The target is a LuxR family transcriptional regulator from Betaproteobacteria.

Target sequence: MTAPLHLLIVDDHPVVRVGMAQLLRTQREGCEVSEADSLPAAQALLARRPDVALVVLDVHLPGLAPLQALQQLRAEWPLLPVLLMSADSDPLLAMRALDEGAAGWLPKSADVGVLFGALELVLAGGCYLPPFLLQRSAELPEEALTQRQAEVLAELVKGRSNKEIARELGMGEPTVKGHLVTIFRILRVRNRAEAALAGQARLASMRF

Starting nanobody, numbered sequentially along the chain: EVQLVESGGGLVQAGGSLRLSCVASGITLSDHAHAWYRQPPGNERDWVATIVNGLTYYADSVKGRFTVSRDNAKNTLYLQMNSLEPEDTATYYCWDYYYNIWGQGTLVTVSS

In silico complex, binder last:
Amino acid sequence: MTAPLHLLIVDDHPVVRVGMAQLLRTQREGCEVSEADSLPAAQALLARRPDVALVVLDVHLPGLAPLQALQQLRAEWPLLPVLLMSADSDPLLAMRALDEGAAGWLPKSADVGVLFGALELVLAGGCYLPPFLLQRSAELPEEALTQRQAEVLAELVKGRSNKEIARELGMGEPTVKGHLVTIFRILRVRNRAEAALAGQARLASMRF
Amino acid sequence: EVQLVESGGGLVQAGGSLRLSCVASGITLSDHAHAWYRQPPGNERDWVATIVNGLTYYADSVKGRFTVSRDNAKNTLYLQMNSLEPEDTATYYCWDYYYNIWGQGTLVTVSS
């Protein structure tokens, strides 16, 4: 009765994309794997197949800034977890990706066990962090919210949408999204519900 | 309560046109994915069209004949169906991806 697990792999490099798709199909029972070589192809597939449970997305797609594809998919398909893959081990970019709502970051050099472990964690609702981010995150000093970020957080705690926050504070929606990415990172939360809870405590301690 | 309500279905002769409406209440339609599906009598529900972030996508069987659109001011999703064929006979449902909710459907019958 339950539909098979459906994964989408988005990578413009055909050897990587086809190889990973075959690996997933052969090593994971009941797994349907779709492939796209571009963001537009991925968007077209998602439009007809919203049963896709997870996207494995190459960070670097031709003609796109890093994280641009992530940003668009997150806006268009907010319930869809996106696991990023990269040959690049830039910790700042990886941290930004997680702040922007990626379900995880995986090096393309990761072995098969790590890949399947990350997939299972993300499918269970978790977030996969590579070891270099876990060590770095634990060592970072607690970062204070700016006054503008505190104002955005206060509106989020009231249950307002990004559009409503933008209107209340006289800023564009993209600016609100940018603030929320940083706020989630500072609060070390994964979603709006967690941010609302953590934000109540954080704003009370700031005594604005 | 959050709901989607379809209307505009009915009986039409082959070659005719219909415009379906889906009015959202309790939610605001936005740039997230919204779609039309159809369930022909005795068959599975099939994808028809999706609108997301201003972009539109269509099943091959309806491409060129159907147009999906959204009116944010009226909080309404539309499906304009032209050049209707008997195989378009189905109950048509609108769907919101973000809340994962369906309307109750509107029956379209295309006679030959």

Every structure and outcome here reflects how a computer model sees the interface, and none comes from an experiment.

## Candidate 1

Q: What happens when the binder's Asn53 goes to Tyr and Tyr57 to Val, both in CDR2?

A: The candidate is predicted to bind far more weakly than its parent, the starting nanobody, and has no reliable docked position. In the parent, Asn53 touches the target's Glu76, while Tyr57 lies across the helical target residues Gln43, Ala44 and Ala47. Added bulk at 53, a lost ring at 57, or both could be responsible.

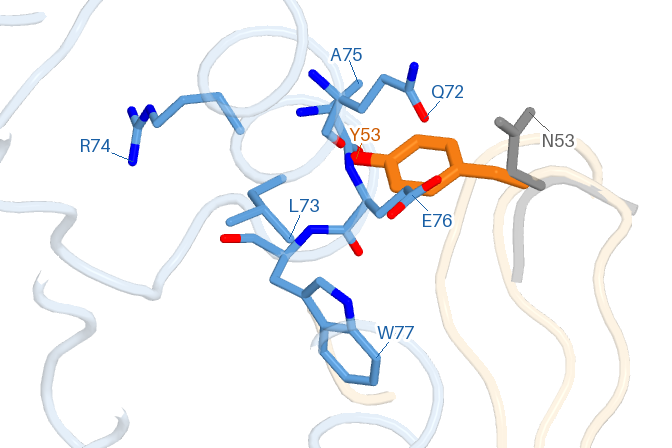
Asn53 to Tyr near target residues Gln72 through Trp77, with the old side chain gray, the new one orange and the target blue. Only one of the repeated predictions is pictured each time, with dashes for its possible hydrogen bonds; the text goes by what most predictions agree on, which may be fewer bonds.

## Candidate 2

Q: How does the binder fare with Asn53 to Lys and, in CDR3, Tyr98 to Gly?

A: Predicted binding is much weaker, with no convincing complex. Lysine might seem to suit the target's acidic Glu76, but glycine removes the ring resting on target Pro78 and makes CDR3 more flexible. The two effects cannot be separated.

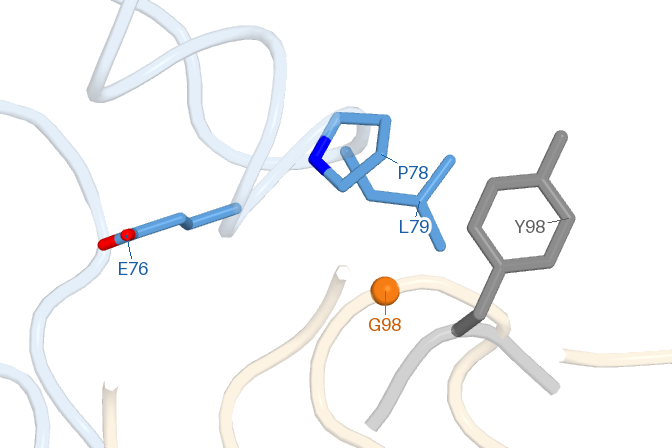
Tyr98 to Gly, with target Glu76, Pro78 and Leu79.

## Candidate 3

Q: What does His32 to Tyr do in the binder's CDR1?

A: It is predicted to tighten binding, and this candidate becomes the parent. Both side chains contact Pro78 in a target loop, but tyrosine's larger aromatic face plausibly fits the proline ring better. CDR3 benefits too: Tyr97 gains a hydrogen bond to the backbone of target Leu79, and Tyr98 reaches target Pro174.

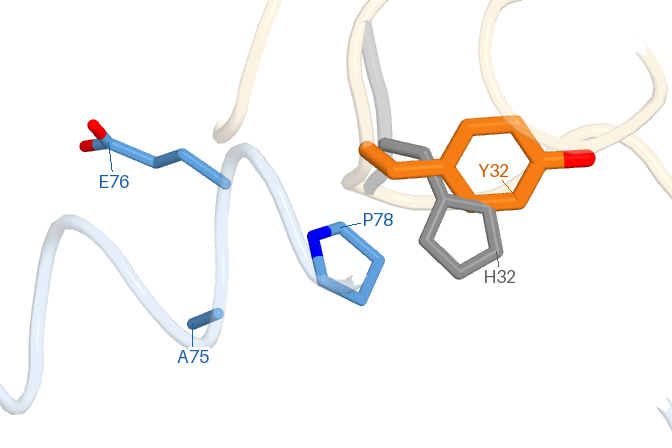
His32 to Tyr, with target Ala75, Glu76 and Pro78.

## Candidate 4

Q: What follows from Tyr98 to Phe, which removes a hydroxyl from the binder?

A: Predicted binding is about unchanged, so the parent stays. Tyrosine touches the target's Pro78, Gly172 and Pro174, whereas phenylalanine keeps Pro78 and trades the others for Leu79. The ring on Pro78 appears to matter more than the hydroxyl.

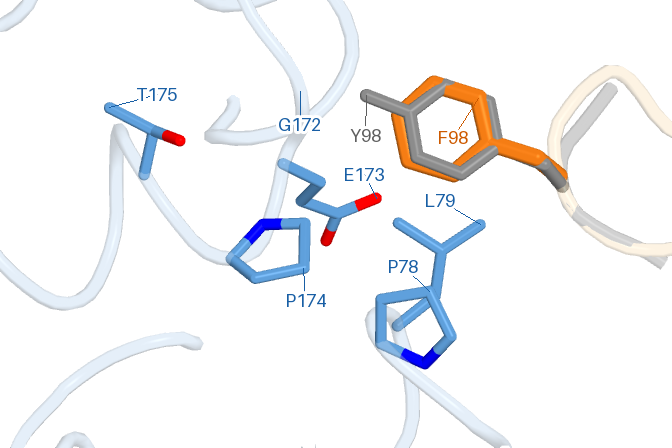
Tyr98 to Phe, with target Pro78, Leu79 and Gly172 through Thr175.

## Candidate 5

Q: What is the effect of Tyr97 to Lys in the binder's CDR3?

A: Binding is predicted to be far weaker, and the model cannot place the nanobody with confidence. Tyr97 nestles against the target's Trp77, Pro78 and Leu79 and hydrogen-bonds to the backbone of Leu79 and Leu80. A flexible, charged chain is probably a poor substitute on this largely nonpolar loop.

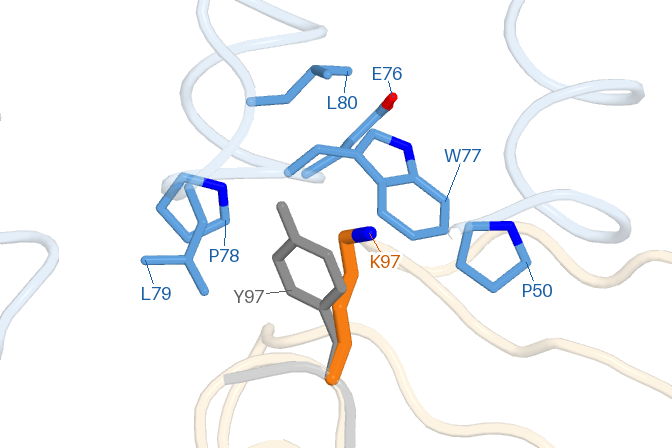
Tyr97 to Lys, with target Pro50 and Glu76 through Leu80.

## Candidate 6

Q: How do Gly54 to Glu in CDR2 and Tyr98 to Leu affect the binder?

A: The candidate is predicted to bind more weakly, though it still docks. Leu98 keeps the target's Pro78 and Pro174, exchanging Gly172 for Leu79. Neither residue at 54 makes a lasting contact, but neighboring Asn53 loses its contact with target Glu76. Repulsion between the two glutamates is one possible cause, and the missing aromatic ring is another.

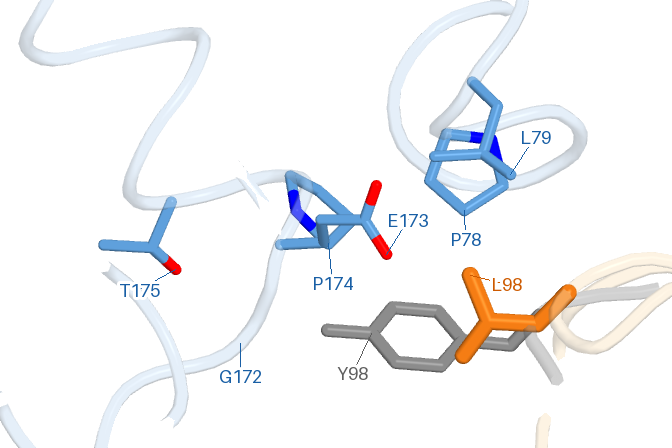
Tyr98 to Leu, with target Pro78, Leu79 and Gly172 through Thr175.

## Candidate 7

Q: What does the binder's Asn53 to Tyr do alone?

A: It makes predicted binding much weaker and leaves the docking uncertain. The compact asparagine sits against target Glu76, where a large ring may not fit. This mutation could therefore explain candidate 1 without any effect from Val57.

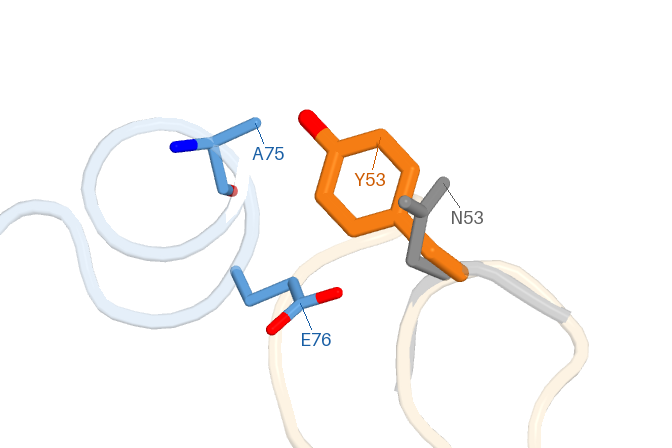
Asn53 to Tyr, with target Ala75 and Glu76.

## Candidate 8

Q: What if the binder's Tyr32 returns to His while Tyr57 goes to Ile?

A: The pair is predicted to bind far more weakly, with no dependable binding position. The reversal gives up tyrosine on target Pro78, but the starting nanobody docks with His32. Suspicion thus also falls on Ile57, whose branched chain may cover the target's Gln43, Ala44 and Ala47 less well than a flat ring.

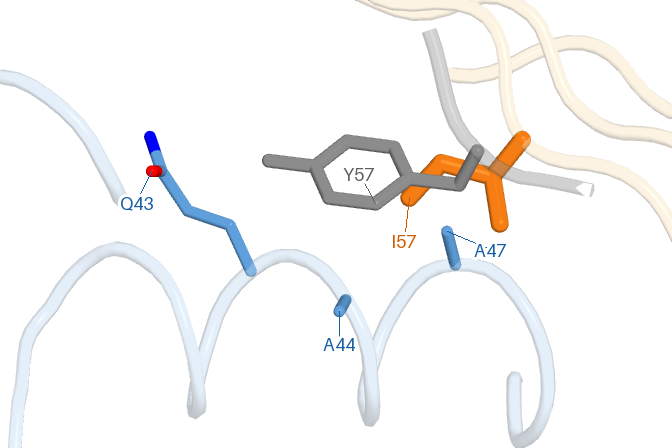
Tyr57 to Ile, with target Gln43, Ala44 and Ala47.

## Candidate 9

Q: How does Tyr97 to Val change the binder's prospects?

A: Much weaker binding is predicted, and no clear complex forms. Valine is nonpolar, but it is probably too short to span target Trp77, Pro78 and Leu79, and its side chain cannot hydrogen-bond to their backbone.

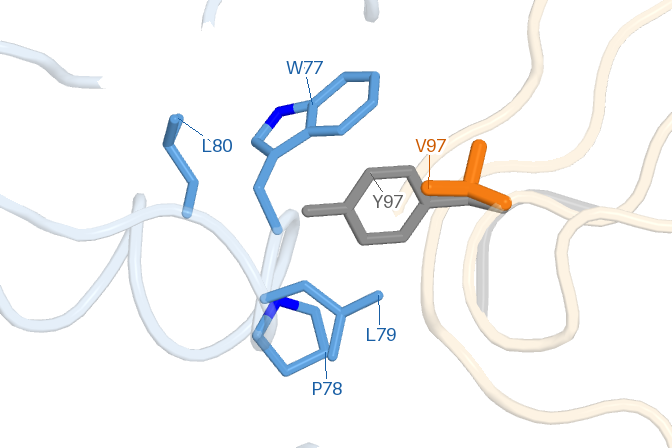
Tyr97 to Val, with target Trp77 through Leu80.

## Candidate 10

Q: What comes of the binder's Val52 to Tyr, in CDR2, with Tyr98 to Met?

A: Predicted binding weakens sharply, and the placement becomes unreliable. In the parent, Val52 touches target Glu76 and Tyr98 touches Pro78, Gly172 and Pro174. Since docking survives with Phe or Leu at 98, crowding by Tyr52 is the likelier cause, although neither mutation is tested alone.

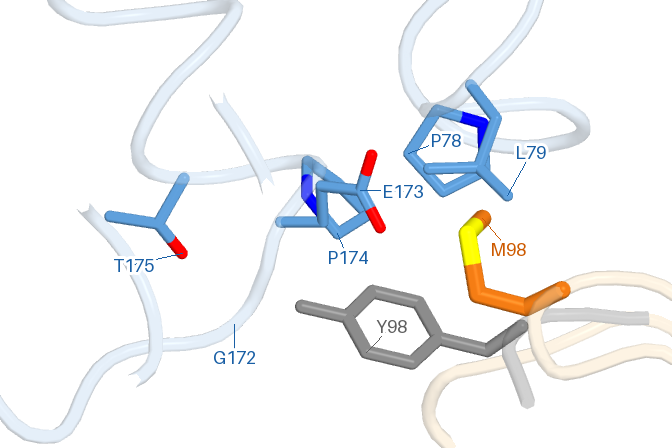
Tyr98 to Met, with target Pro78, Leu79 and Gly172 through Thr175.

## Candidate 11

Q: How does the binder respond to Ala33 to Thr, in CDR1, with Tyr97 to Asn?

A: It is predicted to bind much more weakly and finds no trustworthy position. Ala33 touches target Trp77 and forms a backbone-to-backbone hydrogen bond with Glu76, which threonine might disturb. Asparagine also lacks Tyr97's reach and broad surface against the target loop, and the other substitutions at 97 suggest that this loss could suffice.

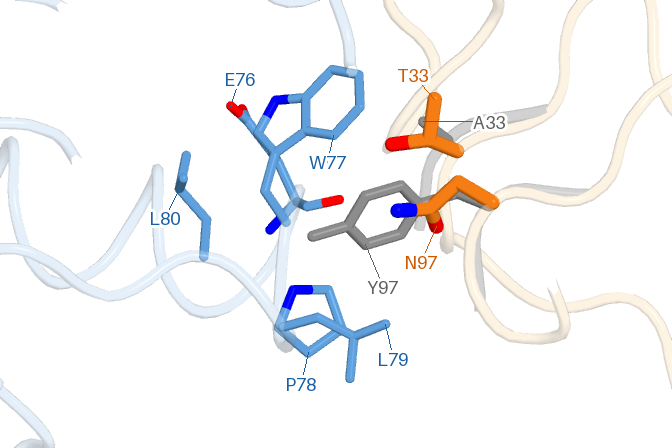
Tyr97 to Asn and Ala33 to Thr, with target Glu76 through Leu80.

## Candidate 12

Q: What results from the binder's Ala33 to Pro with Leu55 to Lys, in CDR2?

A: This candidate is predicted to bind more tightly and becomes the parent, carrying Tyr32 along. Leu55 has no persistent target contact, whereas Lys55 forms a salt bridge with target Glu76. Pro33 keeps the contact with target Trp77 and may stiffen CDR1, but it has no backbone NH, and the hydrogen bond to Glu76 disappears. Tyr98 also leaves target Pro174. The new charge pair is an appealing explanation, but the gain belongs to the two mutations together.

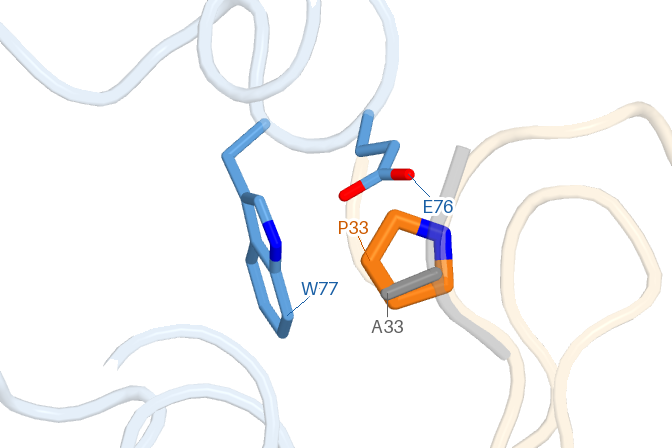
Ala33 to Pro, with target Glu76 and Trp77.

## Candidate 13

Q: What does Tyr97 to Lys do in this new parent?

A: Once again, predicted binding is far weaker and the docking doubtful. The parent's Tyr97 still lies against target Trp77, Pro78 and Leu79, now hydrogen-bonding only to Leu79's backbone. The salt bridge at the binder's Lys55 apparently cannot make up for losing these contacts.

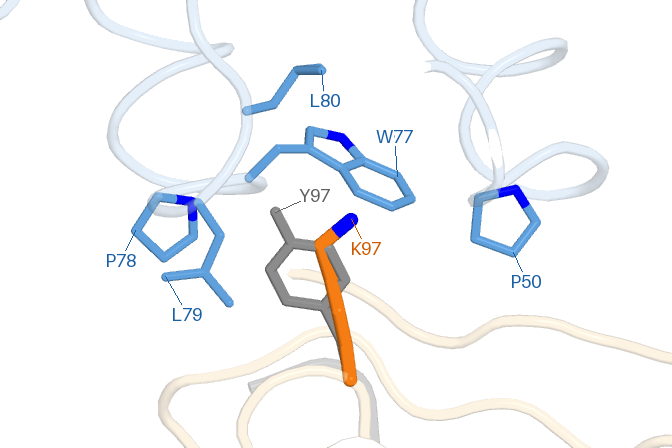
Tyr97 to Lys, with target Pro50 and Trp77 through Leu80.

## Candidate 14

Q: What is the outcome of Tyr97 to Phe in the binder?

A: The model predicts much weaker binding and cannot settle on a complex. Phenylalanine retains a ring for target Trp77, Pro78 and Leu79 and lacks only the hydroxyl. That group, the likely partner of Leu79's backbone, seems critical here, unlike the hydroxyl at 98.

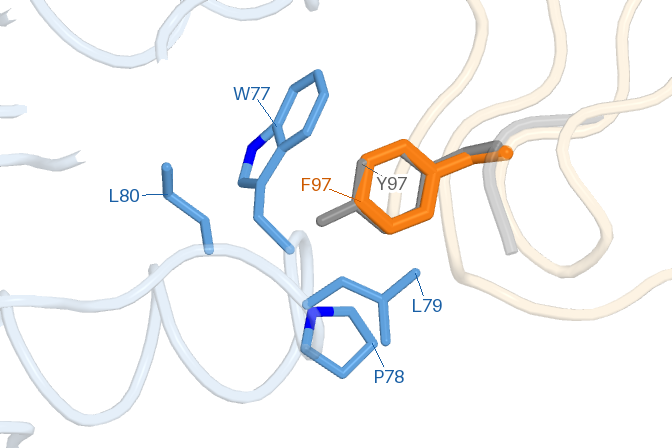
Tyr97 to Phe, with target Trp77 through Leu80.

## Candidate 15

Q: How does the binder do with Tyr97 to Val and Tyr98 to Asp?

A: It is expected to bind far more weakly, without a credible docked arrangement. Both rings on the target's Pro78 and Leu79 are gone, and aspartate brings charge to a nonpolar patch. Val97 alone has a similar effect in candidate 9, so Asp98's share is unknown.

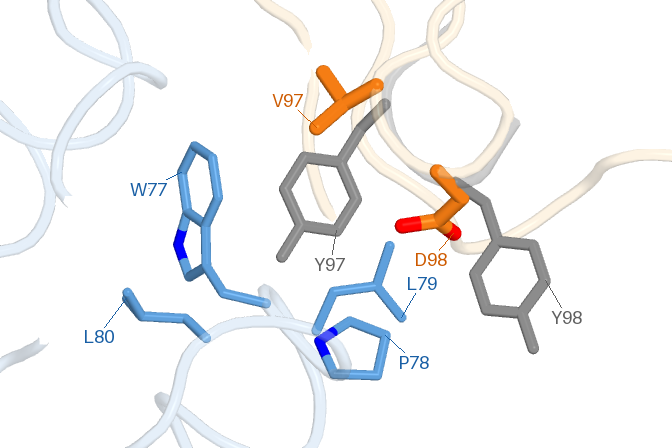
Tyr97 to Val and Tyr98 to Asp, with target Trp77 through Leu80.

## What the predictions favor

The best design is candidate 12, which carries His32 to Tyr, Ala33 to Pro and Leu55 to Lys. It is predicted to bind much more tightly than the starting nanobody, through a confidently modelled interface.

Final sequence: EVQLVESGGGLVQAGGSLRLSCVASGITLSDYPHAWYRQPPGNERDWVATIVNGKTYYADSVKGRFTVSRDNAKNTLYLQMNSLEPEDTATYYCWDYYYNIWGQGTLVTVSS

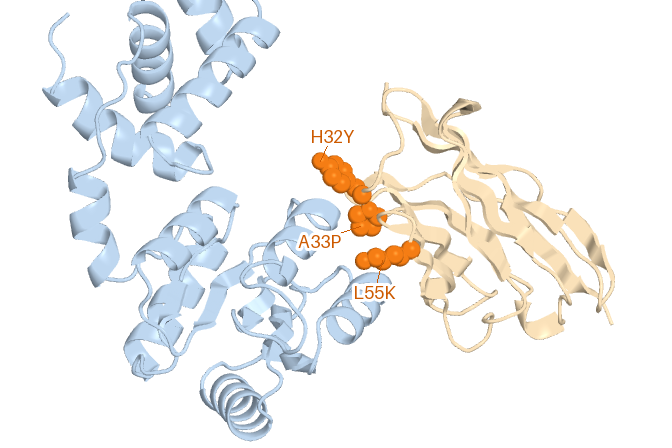
The final complex, with the target pale blue, the binder pale orange and the mutated side chains as orange spheres.

The predictions favor aromatic rings around the target's Trp77, Pro78 and Leu79. Binder position 97 needs tyrosine, apparently for both ring and hydroxyl. Tyrosine beats histidine at 32, while 98 accepts tyrosine or phenylalanine. Near target Glu76, the favored arrangement is compact Val52 and Asn53, with Lys55 supplying a positive charge and Pro33 touching Trp77.

The binder's Tyr57 covers the target helix at Gln43, Ala44 and Ala47, though it is never changed alone. Framework residues Trp47 and Thr50 hydrogen-bond to the backbone of target Ala47, and the binder's Trp95 rests on target Pro50; these three are untested.

The predictions argue against replacing Tyr97 or putting a large ring at 53. Less certainly, because the evidence comes from paired mutations, they discourage bulk at 52, an acid at 54 and removing the rings at 57 or 98.